A tryptophan on one of the target's helices lay where the binder's N-terminal loop and both of its helices met the site. The target was a DUF3846 domain-containing protein from Microbacteriaceae, and the binder was a 64-residue minibinder. All structures and binding effects were evaluated by computation, not measured.

Target sequence: MVRGIYLPADDREELVVRDFADASDYTRCVDGYFESVDVPDLGITIYVNEIGLLRRLPFNSRASFLWWYYVPAARESLLVGDAVIVGWPDADGESTDVPDAVLWLLTEPIEHGITVRLDNAPGSDVHPMSRLAQIVLPLTAGDPSLLMSSARFASYFDALAWALVLEQRWPEADGVKVVPLVEGRPRPDR

Starting binder sequence: MKVNKEQKALLKELLEELEAIVKEMEEKGLLDNIGKMTAEDNPIYYIYRDLKEQLKEEEEEEEQ

The predicted pose of the binder on its target:
């Protein structure tokens, strides 16, 4: 049994933490033969239907945003259809449990914020998305280039979507990160 | 997404900007063809949809 996450393409359906007995459970979840993509920084593999684009399966926004946030090279591709998330395979090629840190990020009822580091810019607002920048404030008074969103996100996936927009649409943004908020404050990973 | 009153006014202005971008996507046929939407376009449409629903629900609750 491998502990993982079933992530429906319909983002109105809640993700499901469950055990998977073997690869036939992956096949049933994605409705056919599956292919994999890796998210190395999280230590996970995402399984989706291998012909989902040909079958015109619906876009999986949550799986795609997760993949795109951590793997910028993946942004030329889409994940479609229902997805299964498990841990990276072991030395024998067997799936492992999804890491506890990933379960925590995706399932705990916490809020998330977005930090932005500006690349030496004096705060130019010439980009069309400048109103989004106005809802971020200096994280500390001593460093005007490090900003923190005043908006809070109950969904990690919502925060990922906003981070992807900020990163791609704000030229001066050199580092955009989704961070968990504990007691209303950013908490670094470990 | 939880916001205060001042932030809500800023998000309404942002929604107007997003509507212009989404209208361009619609004119290009992107909303009917997910394979043509990019990693830049998909998160914008996602945010637009969710923000529009959130602000509409909040306005309806305030009117009750």
């Amino acid at each position: 049994m491998v502990r993982g996450i079933y992530l429906p393409a319909d983002d109105r359906e809640e993700l499901v933490v469950r055990d998977f007995a073997d690869a036939s459970d992956y096949t049933r979840c994605v409705d056919g033969y599956f292919e994999s993509v890796d998210v190395p920084d999280l230590g996970i593999t995402i399984y989706v239907n291998e012909i989902g684009l040909l079958r015109r399966l619906p876009f999986n926004s949550r799986a795609s945003f997760l993949w795109w946030y951590y793997v910028p090279a993946a942004r030329e591709s889409l994940l479609v259809g229902d997805a299964v998330i498990v841990g990276w395979p072991d030395a024998d090629g067997e799936s492992t449990d999804v890491p506890d840190a990933v379960l925590w990020l995706l399932t705990e009822p916490i809020e998330h914020g977005i930090t932005v580091r500006l690349d030496n810019a004096p705060g130019s607002d010439v980009h069309p998305m400048s109103r989004l920048a106005q809802i971020v404030l200096p994280l500390t008074a001593g460093d005007p280039s490090l900003l923190m969103s005043s908006a809070r996100f109950a969904s990690y996936f919502d925060a990922l979507a906003w981070a992807l927009v900020l990163e791609q649409r704000w030229p001066e943004a050199d580092g955009v990160k989704v961070v968990p908020l504990v007691e209303g404050r950013p908490r670094p990973d470990r | 997404m939880k916001v205060n009153k001042e932030q809500k006014a800023l998000l309404k202005e942002l929604l107007e900007e997003l509507e212009a971008i989404v209208k361009e996507m619609e004119e290009k046929g992107l909303l009917d063809n997910i394979g043509k939407m990019t990693a830049e376009d998909n998160p914008i449409y996602y945010i637009y949809r969710d923000l529009k629903e959130q602000l509409k629900e909040e306005e309806e609750e305030e009117e009750q």

Each mutant was made from, and compared with, the best design so far, called the template.

## Mutant 1: L10->A and A39->Q

Binder L10, in helix 1, grazed target Q134 and I135. A39, in the loop between the helices, rested on target W68 and R75 and hydrogen-bonded to Q168 through its backbone. There was reason to expect much weaker binding from these edits. A10 still brushed I135, but Q39 had no stable partner, and binder E17 and N42 lost target R131 and W68, respectively. Glutamine may have been too large for the alanine's place, although neither edit was tested alone.

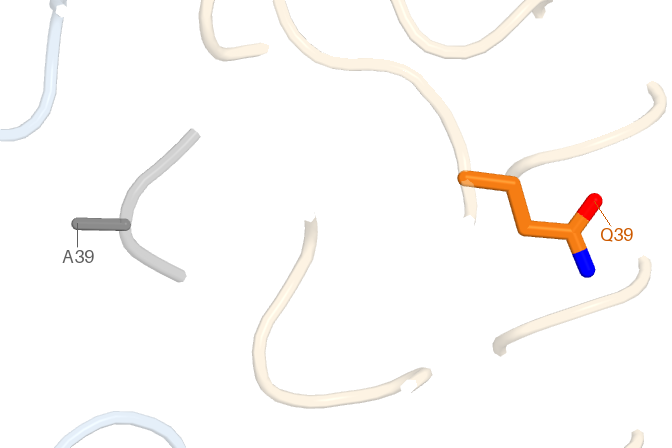
A39->Q with the old binder overlaid on the new pose, old side chain gray and new orange; target residues, blue in close-ups, are too distant to appear. Throughout, dashed lines are the polar contacts of just the one model drawn; the text goes by what most predictions agree on, which may be fewer bonds.

## Mutant 2: E17->L and R49->E

Binder E17, in helix 1, lay against target R131 and formed a salt bridge with it. R49, in helix 2, paired with target D11. Following the edits, predicted binding was sharply reduced. No reliable pose emerged. Leucine cannot form a salt bridge and glutamate would repel D11, so either edit could have been responsible.

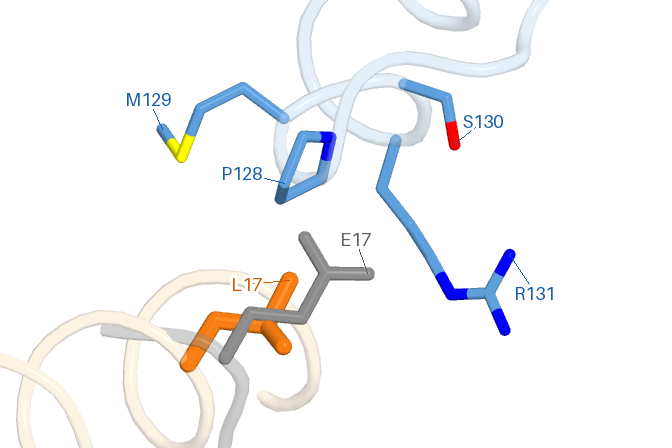
E17->L overlaid on the template's pose, near target M129, S130 and R131.

## Mutant 3: Y46->T

Binder Y46, in helix 2, packed against target S61, F65, D158 and A161 and hydrogen-bonded to D158. Predicted binding moved steeply downward, and the binder could not be placed with confidence. Threonine retains a hydroxyl but is probably too short to fill the ring's space or reach D158.

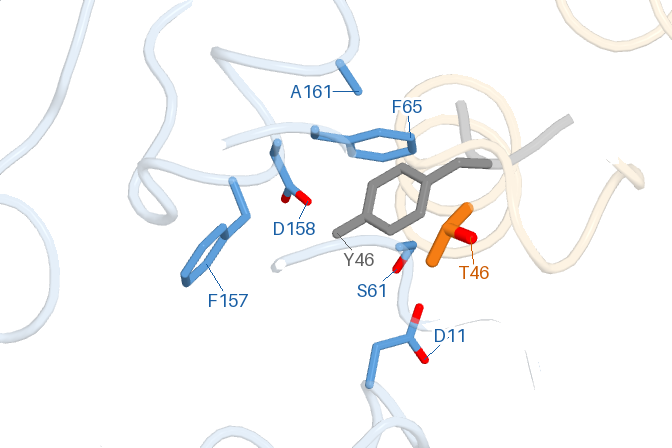
Y46->T overlaid on the template's pose, with target S61, F65, D158 and A161.

## Mutant 4: M25->L and N42->H

Binder M25, in helix 1, had no stable target contact, while N42, in helix 2, lay against target F59 and W68. In predicted binding, the advantage went to the mutant, which became the template. L25 stayed clear of the target, and H42 kept both aromatic partners. A histidine ring may suit them better than a small amide, or leucine may have steadied the binder's fold; the effects were not separated.

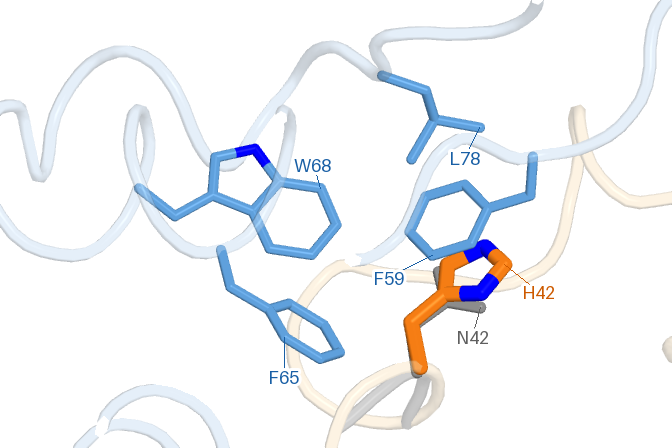
N42->H among target F59, F65, W68 and L78.

## Mutant 5: K8->H

Binder K8, in helix 1, had no lasting contact with the target. Modelled binding improved after the edit, and H8 was carried forward with L25 and H42. The histidine had no steady partner either, so the contacts did not explain the gain.

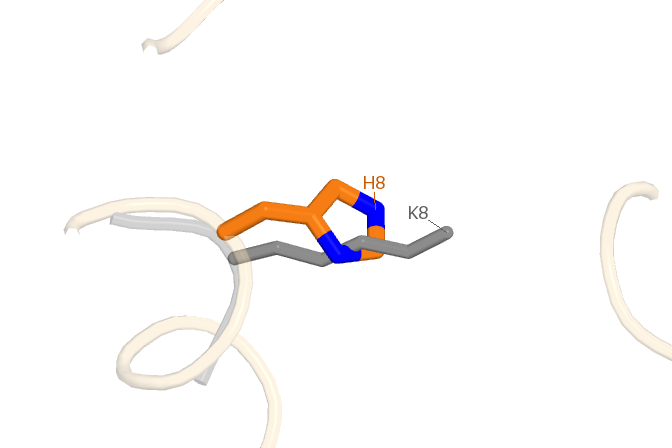
K8->H, with no target residue near enough to be drawn.

## Mutant 6: Q7->I and Y46->V

Binder Q7, in helix 1, packed on target I135 and hydrogen-bonded to S150 and to the backbone of Q134, I135 and L137. Y46 sat against target S61, F65, D158 and A161. Predicted affinity worsened greatly, with no dependable pose. Neither replacement has a side chain that can hydrogen-bond, and valine, like threonine, lacks the ring. The edit at 46 might have sufficed, leaving the cost of Q7->I uncertain.

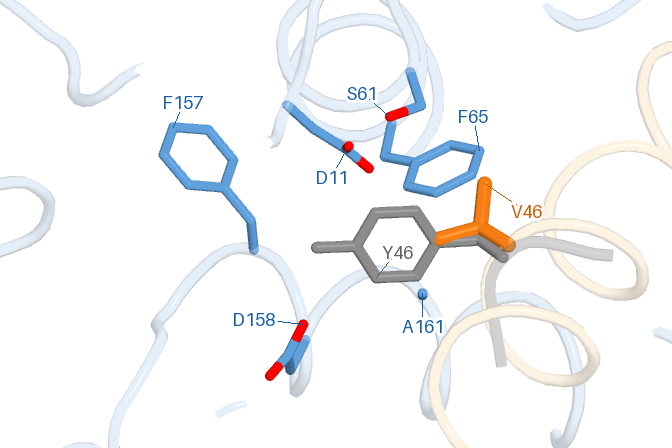
Y46->V near target S61, F65, D158 and A161.

## Mutant 7: E13->L and E40->R

Binder E13, in helix 1, packed and formed a salt bridge with target R131, and E40, in the connecting loop, touched target Q168. This mutant was expected to bind far more weakly than the template. Its position on the target was unresolved. Together, the edits removed a partner of R131 and put a positive charge near target R169, and either could have hurt.

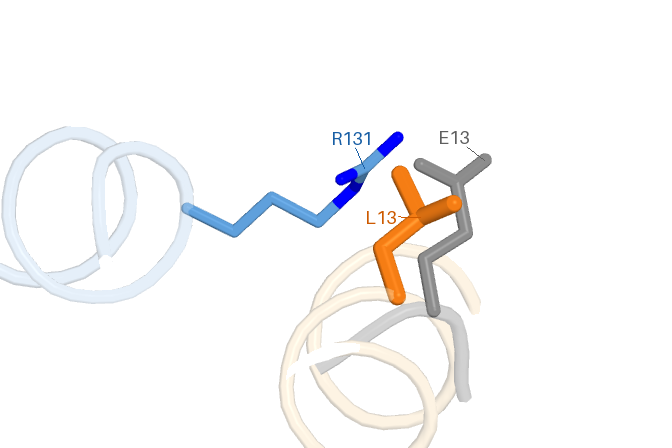
E13->L overlaid on the template's pose, beside target R131.

## Mutant 8: L51->Y

Binder L51, in helix 2, made no consistent target contact. Following the edit, computed binding was much reduced. Y51 also lacked a partner, but other contacts changed. Binder Y46 gained target D11 and binder E53 paired with target R12, while the Q7 bond to the I135 backbone, the E13 salt bridge to R131 and the P43 contact with W68 disappeared. The larger ring may have disturbed the packing between the binder's helices.

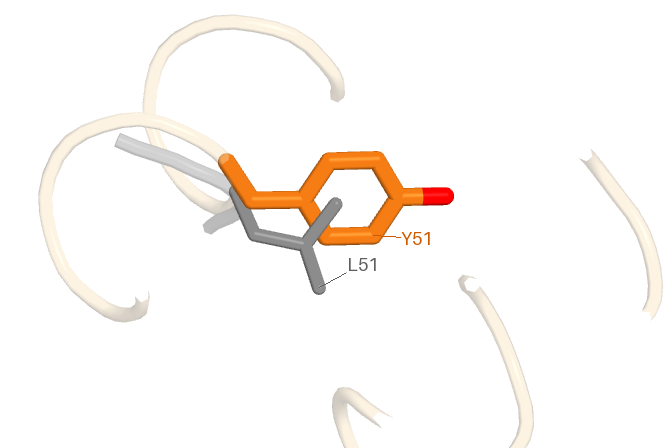
L51->Y, with no target residue in drawing range.

## Mutant 9: N4->S and E17->W

Binder N4, in the N-terminal loop, only skimmed target S150, whereas E17 formed a salt bridge with target R131. The predicted change in binding was a large drop, and no trustworthy pose was found. As with leucine at 17, loss of the negative charge was a plausible cause, but both replacements came with another edit.

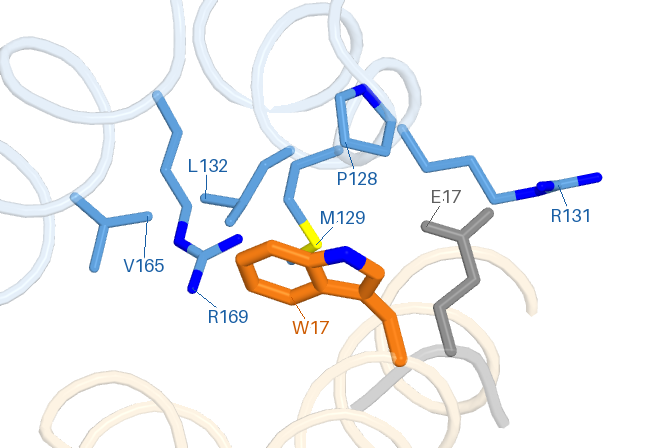
E17->W overlaid on the template's pose, near target M129, R131 and L132.

## Mutant 10: A39->M

Binder A39 lay against target W68 and R75, with its backbone bonded to Q168. The comparison of predicted binding favored the template. M39 retained W68 and R75 but lost the hydrogen bond. Glutamine had also lacked this bond, suggesting that longer side chains keep the loop from settling close to Q168.

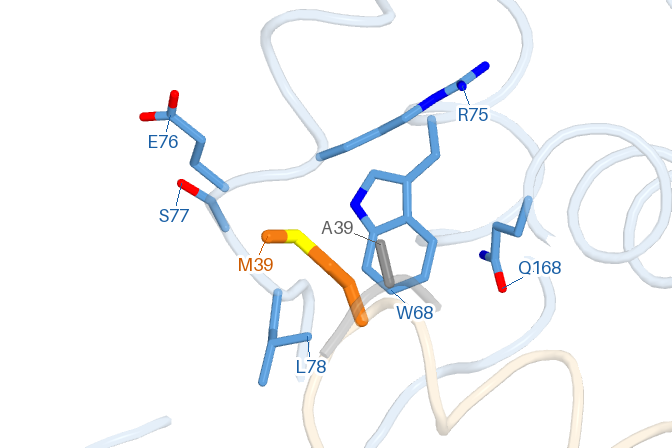
A39->M near target W68, R75, L78 and Q168.

## Mutant 11: E58->I

Binder E58, in helix 2, had no steady partner on the target. Modelled binding deteriorated after the edit. I58 had none either, yet binder M1 lost target F153 and W162, and binder K2 lost its salt bridge to target E111. The N-terminal loop appeared to have loosened, although the contacts did not show why.

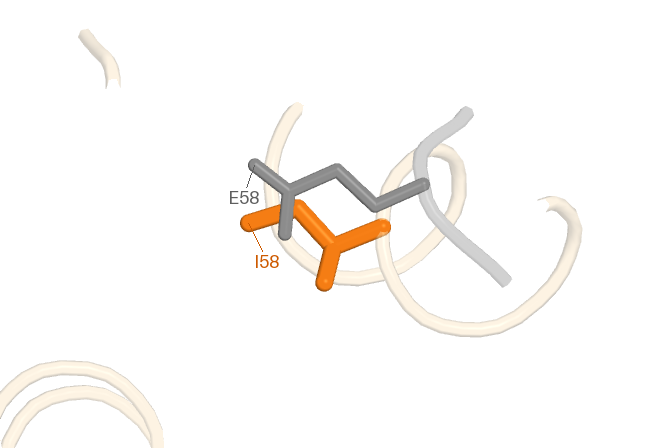
E58->I, with no target residue close enough to show.

## Mutant 12: L18->K

Binder L18, in helix 1, made only marginal contact with target M129. Predicted affinity worsened severely, and the complex had no well-defined pose. Lysine probably brought a charge into a greasy region, where the leucine may also have supported the binder's own core.

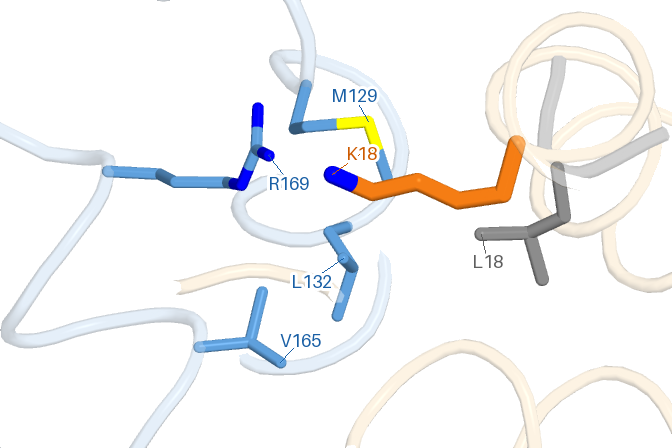
L18->K overlaid on the template's pose, with target M129, L132, V165 and R169.

## Mutant 13: K2->L

Binder K2, in the N-terminal loop, formed a salt bridge with target E111 and a backbone-to-backbone hydrogen bond with R152. The edit was expected to weaken binding greatly. L2 held neither contact, and the binder shifted. Its L10 gained target R131, but V3 left A151, Q7 lost the I135 backbone, and E17 lost its salt bridge to R131. The lysine's charge likely helped pin the loop and position helix 1.

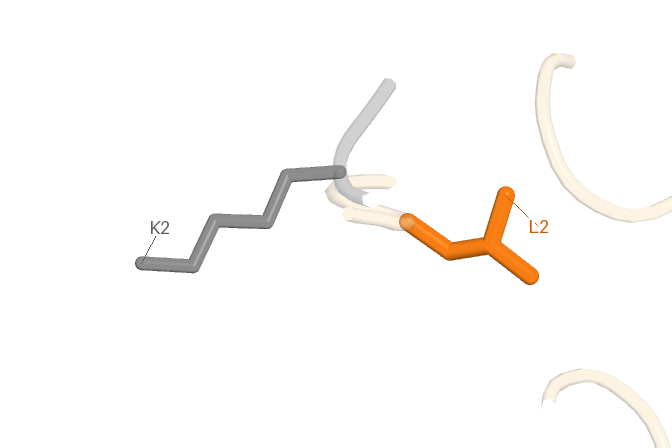
K2->L with the old binder overlaid on the new pose and no target residue near enough to draw.

## Mutant 14: M37->V and I44->Y

Binder M37, in the connecting loop, brushed target L78, and I44, in helix 2, packed against target V165 and R169. Following the edits, predicted binding fell sharply. No convincing pose remained. Tyrosine may have crowded a space suited to isoleucine, although the valine could also have altered the loop.

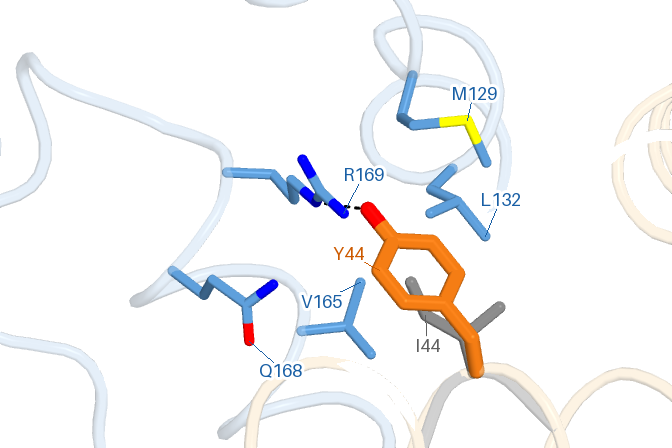
I44->Y near target L132, V165, Q168 and R169.

## Mutant 15: L14->Y

Binder L14, in helix 1, nestled against target L132, I135 and W162. Computed binding moved downward. Y14 kept L132 and I135 but exchanged W162 for R131. The longer, more polar side chain apparently fitted this hydrophobic patch less well than leucine.

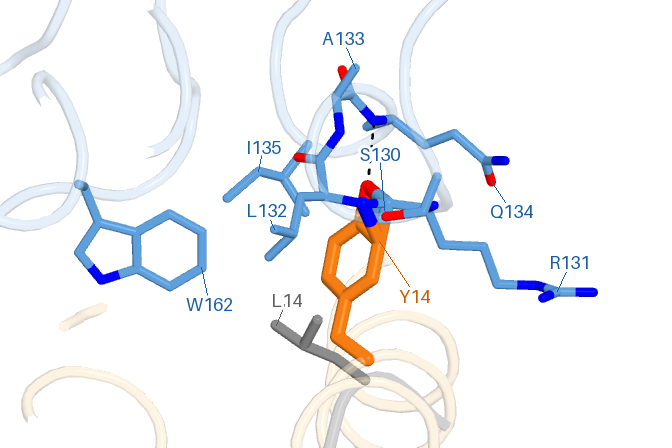
L14->Y with target R131, L132, I135 and W162.

## Mutant 16: Q7->S and I47->T

Binder Q7 hydrogen-bonded to target S150 and the nearby backbone, and I47, in helix 2, packed on target A161, W162 and V165. The template held a large advantage in predicted binding. The mutant could not be positioned reliably. Serine was probably too short to reproduce the glutamine's bonds, and threonine offered less nonpolar surface to W162; their separate costs were unknown.

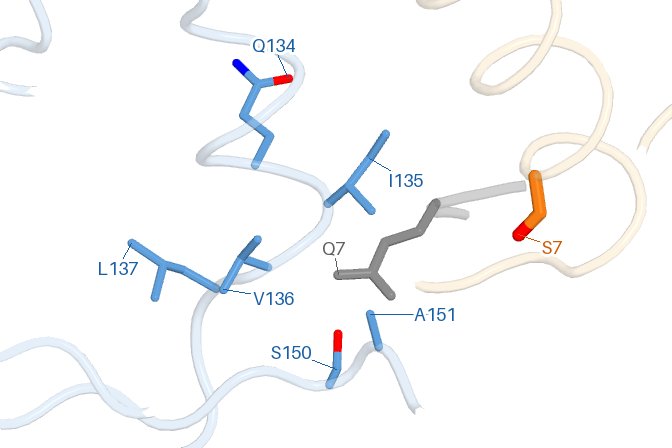
Q7->S overlaid on the template's pose, with target Q134, I135, L137 and S150.

## Final design

The best design was mutant 5, carrying K8->H, M25->L and N42->H. Its interface was modelled with confidence, and its predicted binding was far better than that of the starting design.

Final binder sequence: MKVNKEQHALLKELLEELEAIVKELEEKGLLDNIGKMTAEDHPIYYIYRDLKEQLKEEEEEEEQ

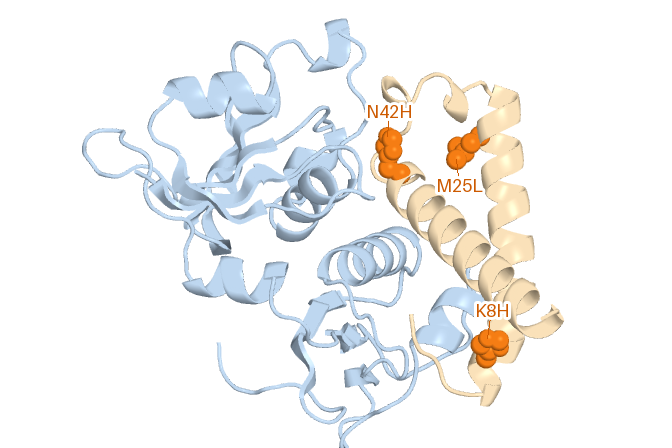
The final complex, with the target pale blue, the binder pale orange and side chains that differ from the start as orange spheres.

## What the predictions favored

The predictions favored nonpolar side chains around target W162, supplied by binder M1, L14 and I47, with I44 on V165 and P43 against F65 and W68. They also favored tyrosine at 46, packing on F65 and bonding to D158, and a small residue at 39 beside W68. Histidine at 42, against F59 and W68, improved the prediction in combination with L25, and H8 helped for reasons the contacts did not reveal.

The favored polar arrangement placed binder K2 by target E111, E13 and E17 by R131, R49 by D11, and Q7 by S150 and the backbone around I135. Of these positions, only 2 was edited alone, so support for the others was less direct.

The predictions argued against shortening residue 46, enlarging 14 or 39, charging 18, or removing the charge at 2. They also disfavored tyrosine at 51 and isoleucine at 58, where edits disturbed the interface without steadily touching the target.